The target is a bacterial methylated-DNA--protein-cysteine methyltransferase.

Target sequence: MERMLFIETPVGKLGITASDEAVTRIFFGREYRNRRRPRNAPEACTPETGGPLLLQAAAELAEYFAGTRREFTLPLAPAGTPFQQAVWEALRMIPYGETRTYGQIAAQIGRPTACRAVGMANNRNPIAIVVPCHRVVGSTGALVGYAGGLGVKTHLLNLEKAHED

Starting minibinder: GSSGVSEEEFDRFVDKEVDDMIEDVKDYVKENGVDYSEEDFRRVMRKMLKEGDGNEESEEKFYELPPDPYSEEYAKFLVDYYLKYKNQ

This is the structural model for those sequences.
């Protein structure tokens, strides 16, 4: 059974869903309101009722936003197609404070002509921040497309750049 | 490398995304009287997702759109792209 917890962050409200075994989604409040897809969101819990995994996720995200955490230790179970899973795994290889282009990710997964399909999979990332889709940029370094909005993407990249040492 | 997603699995992802795009443009197409064929739209978008269009500018603009599939801006971009490329 999944549980959901909302936390406040410097970039606004985040929702976190997890089973007893893994985090399944991290999403922005804006994204939640603007999606056309059916929502099977569990009822929100409190920090006291969410269980150890949601509390761990909230704590690790708080440390990330404070600039003191570079890597997450959360078990993840994102739902998606095999192609999406391949893209999201490639995203997880991007180091804190670094970026990759959509073309670099496409090449990494063996489909160098599929930049736009990679972009779509990147935008469908169910676990924001922990699966670092914000670290993928356009070929010129331009910030393009992000579920939380480009202001959030800019914030996350600036945060990481400021603390990469 | 060895993590290879099969061509069938890739095609399935592409077809799922095109199905979503079709749904995303339905209201816009109706409201704006677009010269629209779902079959042609699917063909154009499948090609774009699998191979690109060889145009670096359109590739970057495709990435500049917000990820919000409910936005009129996103629907407009998809339809404008379709109209430009439907006759190849």

All structures and binding effects here are computed, not measured.

Is E17W with Y70E bad news for predicted binding? In the starting binder, our initial template, E17 lies against the target's M120 and forms a salt bridge with R124, while loop residue Y70 rests on the target's R35 and R36. Yes, predicted binding suffers badly. The model cannot place this binder reliably, so there are no contacts to show which substitution matters.

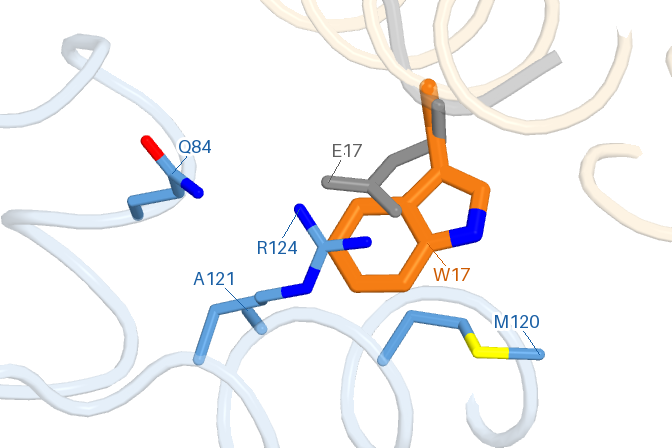
E17W near the target's Q84, M120, A121 and R124, with the old side chain gray, the new one orange and target residues blue. Throughout, dashed lines are the polar contacts of just the one model drawn; only those that persist from model to model count as bonds in the text.

Would F10D plus D53W count as affinity-maturing in the model? F10, in the binder's first helix, nestles among the target's F83, R111, A114 and A117, and loop residue D53 pairs with the target's R116. No, predicted affinity erodes sharply. Again no dependable pose emerges, plausibly because a hydrophobic anchor and a salt bridge disappear together.

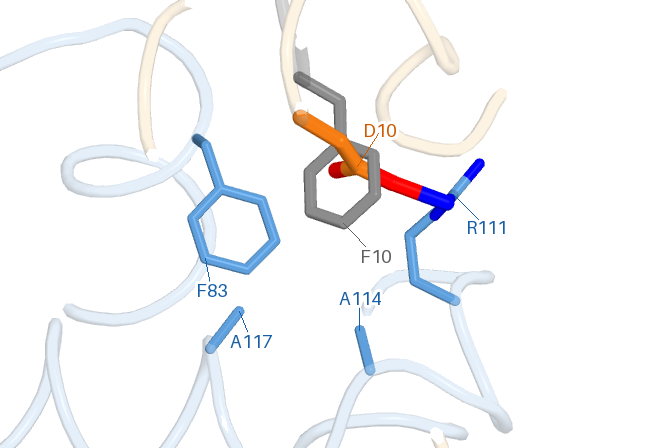
F10D with the target's F83, R111, A114 and A117.

Should we expect D24N to boost binding? D24 sits in the first helix and makes no lasting contact with the target. Yes, a large boost is predicted, and this becomes the template. N24 makes no lasting contact either, although the binder's L49 now reaches the target's A117. The contacts do not explain so large a gain.

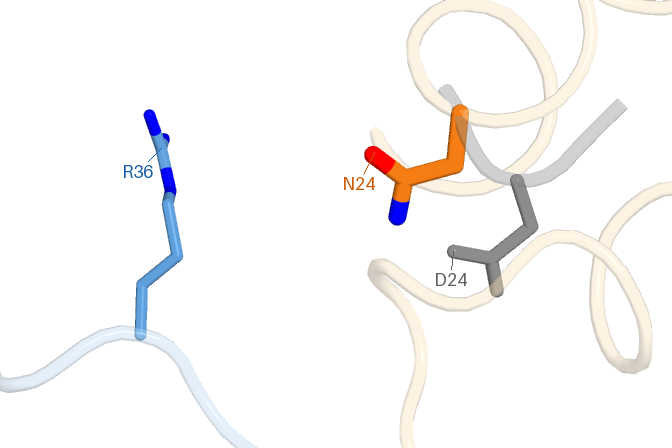
D24N with the target's R36.

What does F10I do to computed affinity? The substitution replaces the ring lodged among the target's F83, R111, A114 and A117. It lowers it, so the template stands. Isoleucine keeps F83 and R111 but misses both alanines, suggesting that a shorter, branched side chain cannot fill the space.

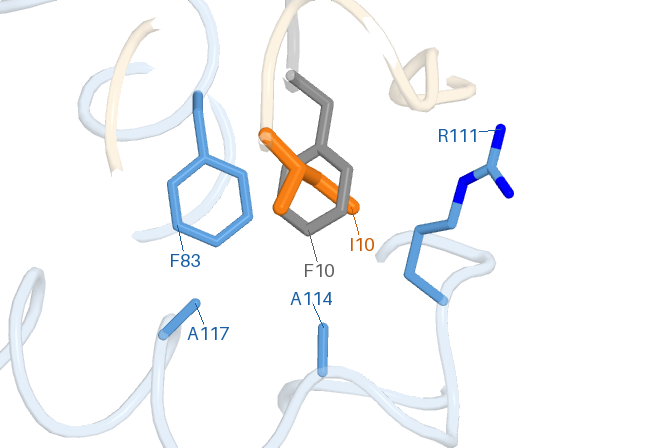
F10I with the target's F83, R111, A114 and A117.

Consider S6P with M48I: does the pair raise, lower or preserve predicted binding? The backbone of loop residue S6 hydrogen-bonds to the target's R111, and M48, in the second helix, leans on the target's R116. It roughly preserves it, and neither substitution is kept. P6 only grazes R111, while I48 still lies against R116. New hydrogen bonds from the binder's N55 and E56 may offset the lost one.

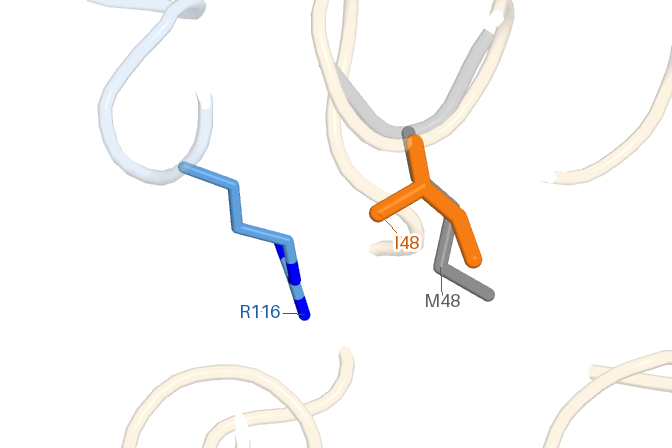
M48I with the target's R116.

What is the model's verdict on F10D alone: tighter, looser or the same? This time only the ring touching the target's F83, R111, A114 and A117 changes. Much looser, it predicts, and the template stays. D10 touches F83 and even forms a salt bridge with R111, but loses both alanines. A charge pair seems a poor trade for broad hydrophobic packing.

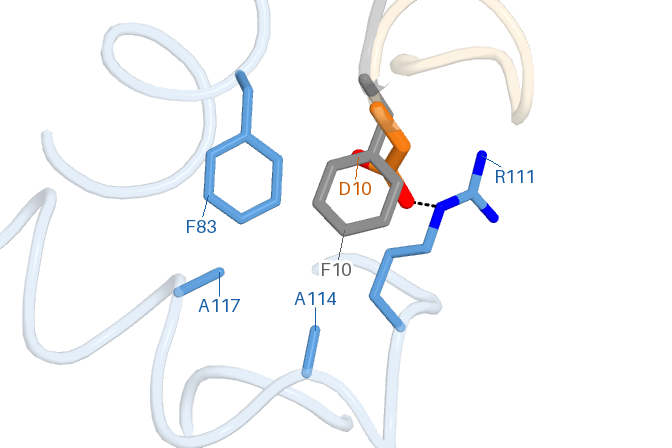
F10D with the target's F83, R111, A114 and A117.

Does E17T with M48W spell trouble for predicted binding? The binder's E17 touches the target's M120 and pairs with R124, while M48 rests on the target's R116. Yes, predicted binding weakens, and the pair is dropped. T17 keeps M120 but loses the salt bridge; W48 stays on R116 and adds a backbone hydrogen bond. The missing charge could be responsible, but so could tryptophan's bulk.

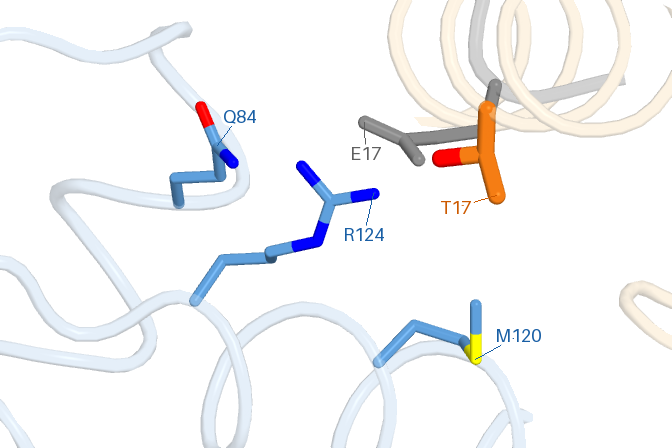
E17T with the target's Q84, M120 and R124.

Would E60P plus Y63F mature affinity in the model? In the binder's third helix, E60 touches the target's G138 and hydrogen-bonds to S139, while Y63 contacts the target's Y102, C115, G119 and V144. No, predicted affinity erodes, leaving the template unchanged. F63 keeps most of those neighbors, trading C115 for R116, and P60 touches only V144. Proline forfeits the hydrogen bonds and may strain the helix, though the missing tyrosine hydroxyl could also matter.

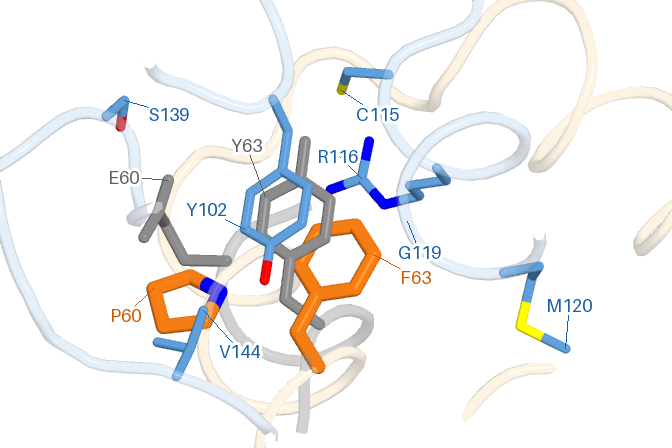
Y63F and E60P with target residues including Y102, R116, S139 and V144.

Should we expect a boost from E59D with Y63R? The binder's E59 lies along the target's C115 and R116, and Y63 spans the target's Y102, C115, G119 and V144. No, expect a steep decline in binding, so neither is kept. D59 hardly reaches C115, and R63 retains only V144. Both positions lose packing, and a positive charge may be unwelcome near the target's R116.

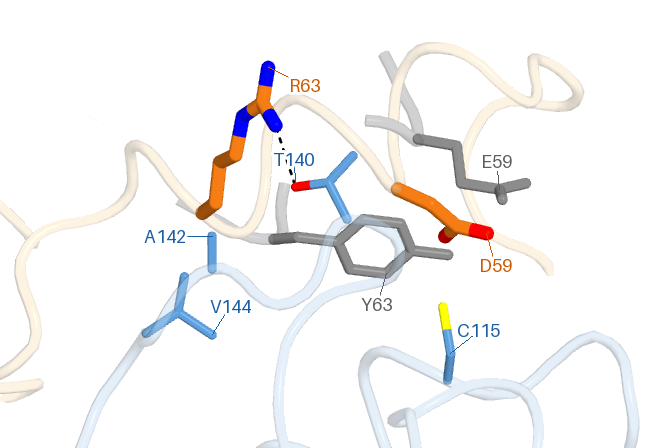
Y63R and E59D with the target's C115, T140, A142 and V144, with the old binder overlaid on the new pose.

What do F10M and E59L do to computed affinity? F10 sits among the target's F83, R111, A114 and A117, and E59 against the target's C115 and R116. They lower it, and the template stays. M10 misses both alanines, as isoleucine and aspartate did, while L59 keeps only R116. Greasiness alone may not suffice at position 10, though the two effects cannot be separated.

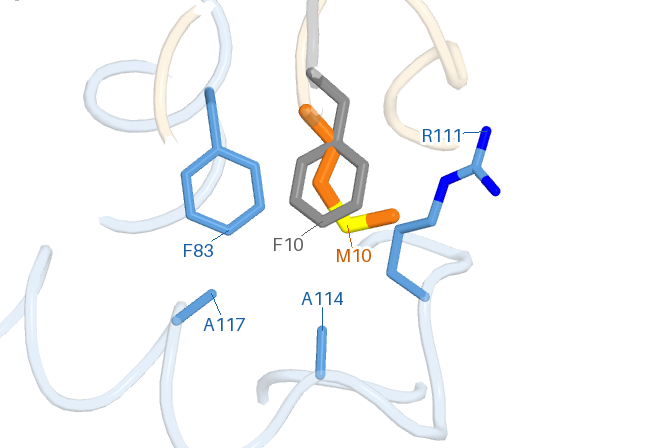
F10M with the target's F83, R111, A114 and A117.

Take E9D with E51P: is predicted binding raised, lowered or preserved? E9, in the first helix, touches the target's P82, and E51, in the second, skims the target's T113. It is lowered, and both are discarded. The new residues keep those contacts, but the binder's K50 loses its backbone hydrogen bond to T113, and L49 leaves A117. Proline may distort this stretch of helix, although aspartate is also a weaker helix former than glutamate.

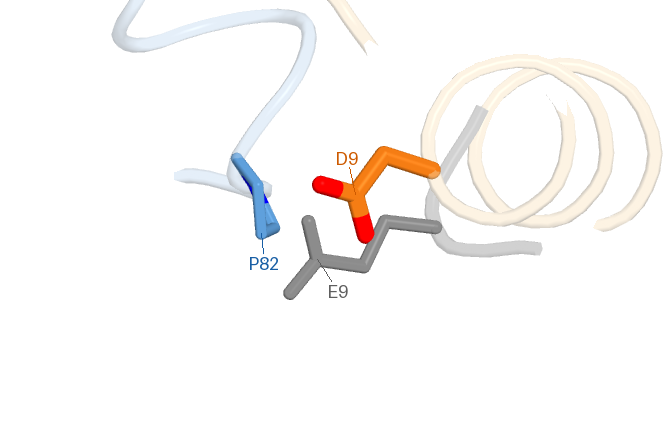
E9D with the target's P82.

Does the model call V5I tighter, looser or the same? V5, in the binder's opening loop, covers the target's P82 and F83, and its backbone hydrogen-bonds to R111. About the same, it predicts, so valine stays. I5 keeps the packing without the hydrogen bond, suggesting room for a slightly larger hydrophobic side chain but no reward for one.

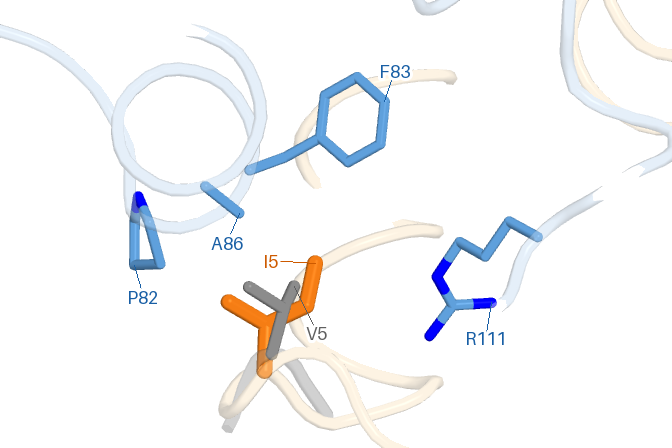
V5I with the target's P82, F83, A86 and R111.

Is F10Y with Y63I bad news for predicted binding? The binder's F10 meets the target's F83, R111, A114 and A117, and Y63 meets the target's Y102, C115, G119 and V144. Yes, predicted binding suffers, and the template holds. The pose shifts: Y10 keeps F83 and both alanines but leaves R111, while I63 touches only R116. Losing the ring at 63 is a plausible cause, but the added hydroxyl at 10 may contribute.

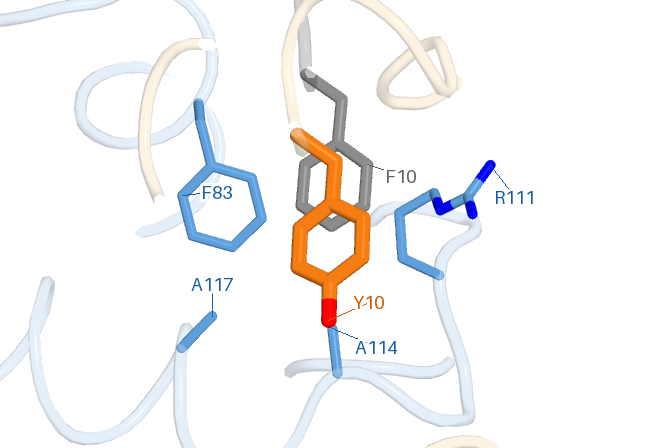
F10Y with the target's F83, R111, A114 and A117.

Would V5T plus L49Q qualify as affinity-maturing in the model? V5 covers the target's P82 and F83 and hydrogen-bonds to R111; L49, in the second helix, lies on the target's R116 and A117. No, predicted affinity falls sharply, and neither is adopted. T5 keeps valine's contacts, while Q49 trades R116 for M120 and gains a backbone hydrogen bond with A117. Contacts alone do not explain the drop, though burying two polar groups could be costly.

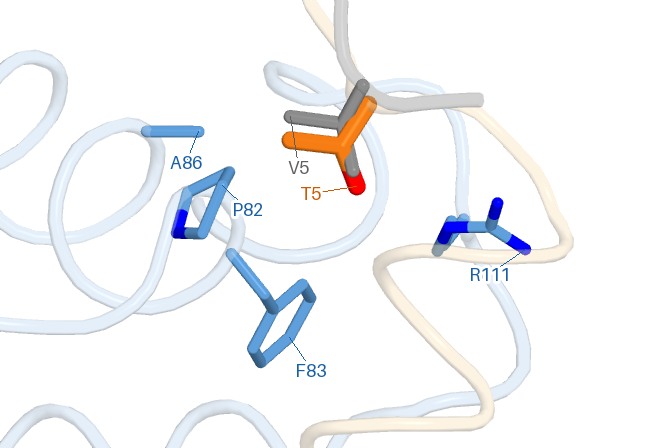
V5T with the target's P82, F83, A86 and R111.

Can we expect E7D with E59F to boost binding? E7, in the first helix, forms a salt bridge with the target's R111, and E59 flanks the target's C115 and R116. No, a large decline is predicted, so the template stays. Both new residues keep those contacts, leaving the cause unclear. Elsewhere the binder slips off the target's P82, A117 and G138, perhaps reflecting a poorer overall fit.

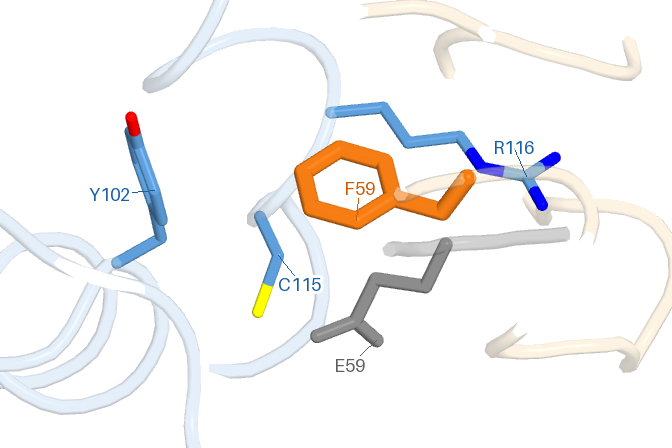
E59F with the target's Y102, C115 and R116.

What does D53E do to computed affinity? The binder's D53 reaches from its loop to form a salt bridge with the target's R116. It lowers it drastically, and aspartate stays. E53 loses the bridge and merely brushes the target's C115 and S139. Since the charge is unchanged, the extra methylene probably puts the carboxylate in the wrong place.

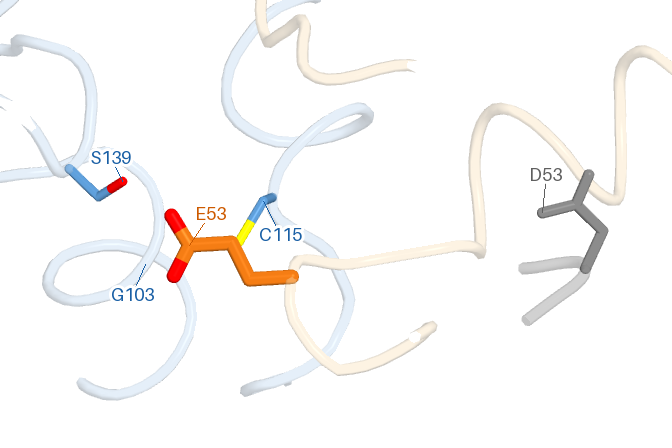
D53E with the target's G103, C115 and S139, with the old binder overlaid on the new pose.

Consider P66K with D68N: does the pair raise, lower or preserve predicted binding? P66, at the end of the third helix, just grazes the target's N123, and loop residue D68 has no lasting target contact. It raises it, and both enter the template. K66 stretches along the target's Y102, G119 and M120, hydrogen-bonds to the G119 backbone, and uses its own backbone to bond with N123. The binder's P67 settles onto the target's G145 and Y146, while N68 still has no steady partner. Lysine's reach is an appealing explanation, but neither substitution is tested alone.

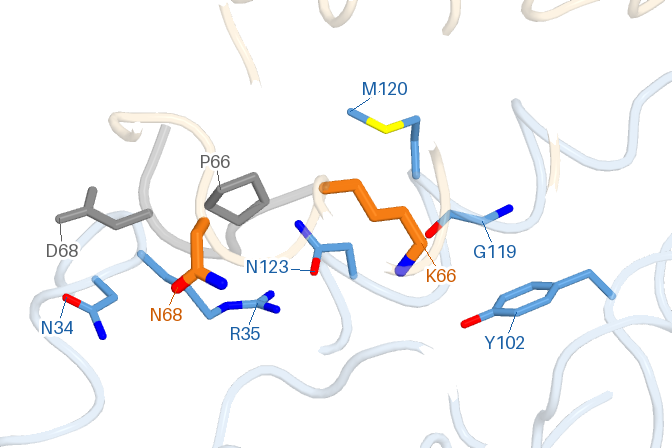
P66K and D68N with target residues including Y102, G119, M120 and N123.

The best design carries D24N, P66K and D68N. It has a confidently modelled interface and is predicted to bind far better than the start.

Final sequence: GSSGVSEEEFDRFVDKEVDDMIENVKDYVKENGVDYSEEDFRRVMRKMLKEGDGNEESEEKFYELKPNPYSEEYAKFLVDYYLKYKNQ

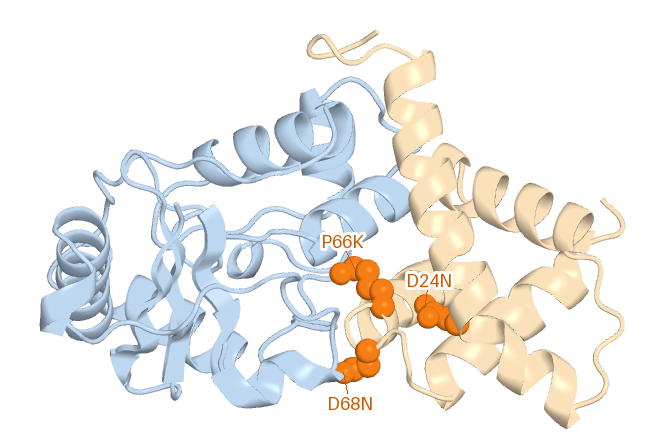
The final complex, with the target pale blue, the binder pale orange and side chains that differ from the start shown as orange spheres.

What does this target want? The predictions favor phenylalanine at binder position 10, reaching the target's F83, A114 and A117, and aspartate at 53, placed to meet the target's R116. They also favor neutral asparagine over aspartate at 24. These preferences have the firmest support, because each is tested alone. At position 5, valine and isoleucine serve about equally.

Paired substitutions more tentatively favor the binder's Y63 against the target's Y102 and V144, a hydrophobic L49, and K66 together with N68. They also support keeping glutamates at 17, for the target's R124, at 59, beside C115, and at 60, for S139. The binder's F13 and F62 pack against the target's M120, and D20 pairs with R124, but none is varied. The predictions argue against shrinking the aromatic anchors or giving them a charge, against new prolines within the helices, and against assuming that any acid can replace another.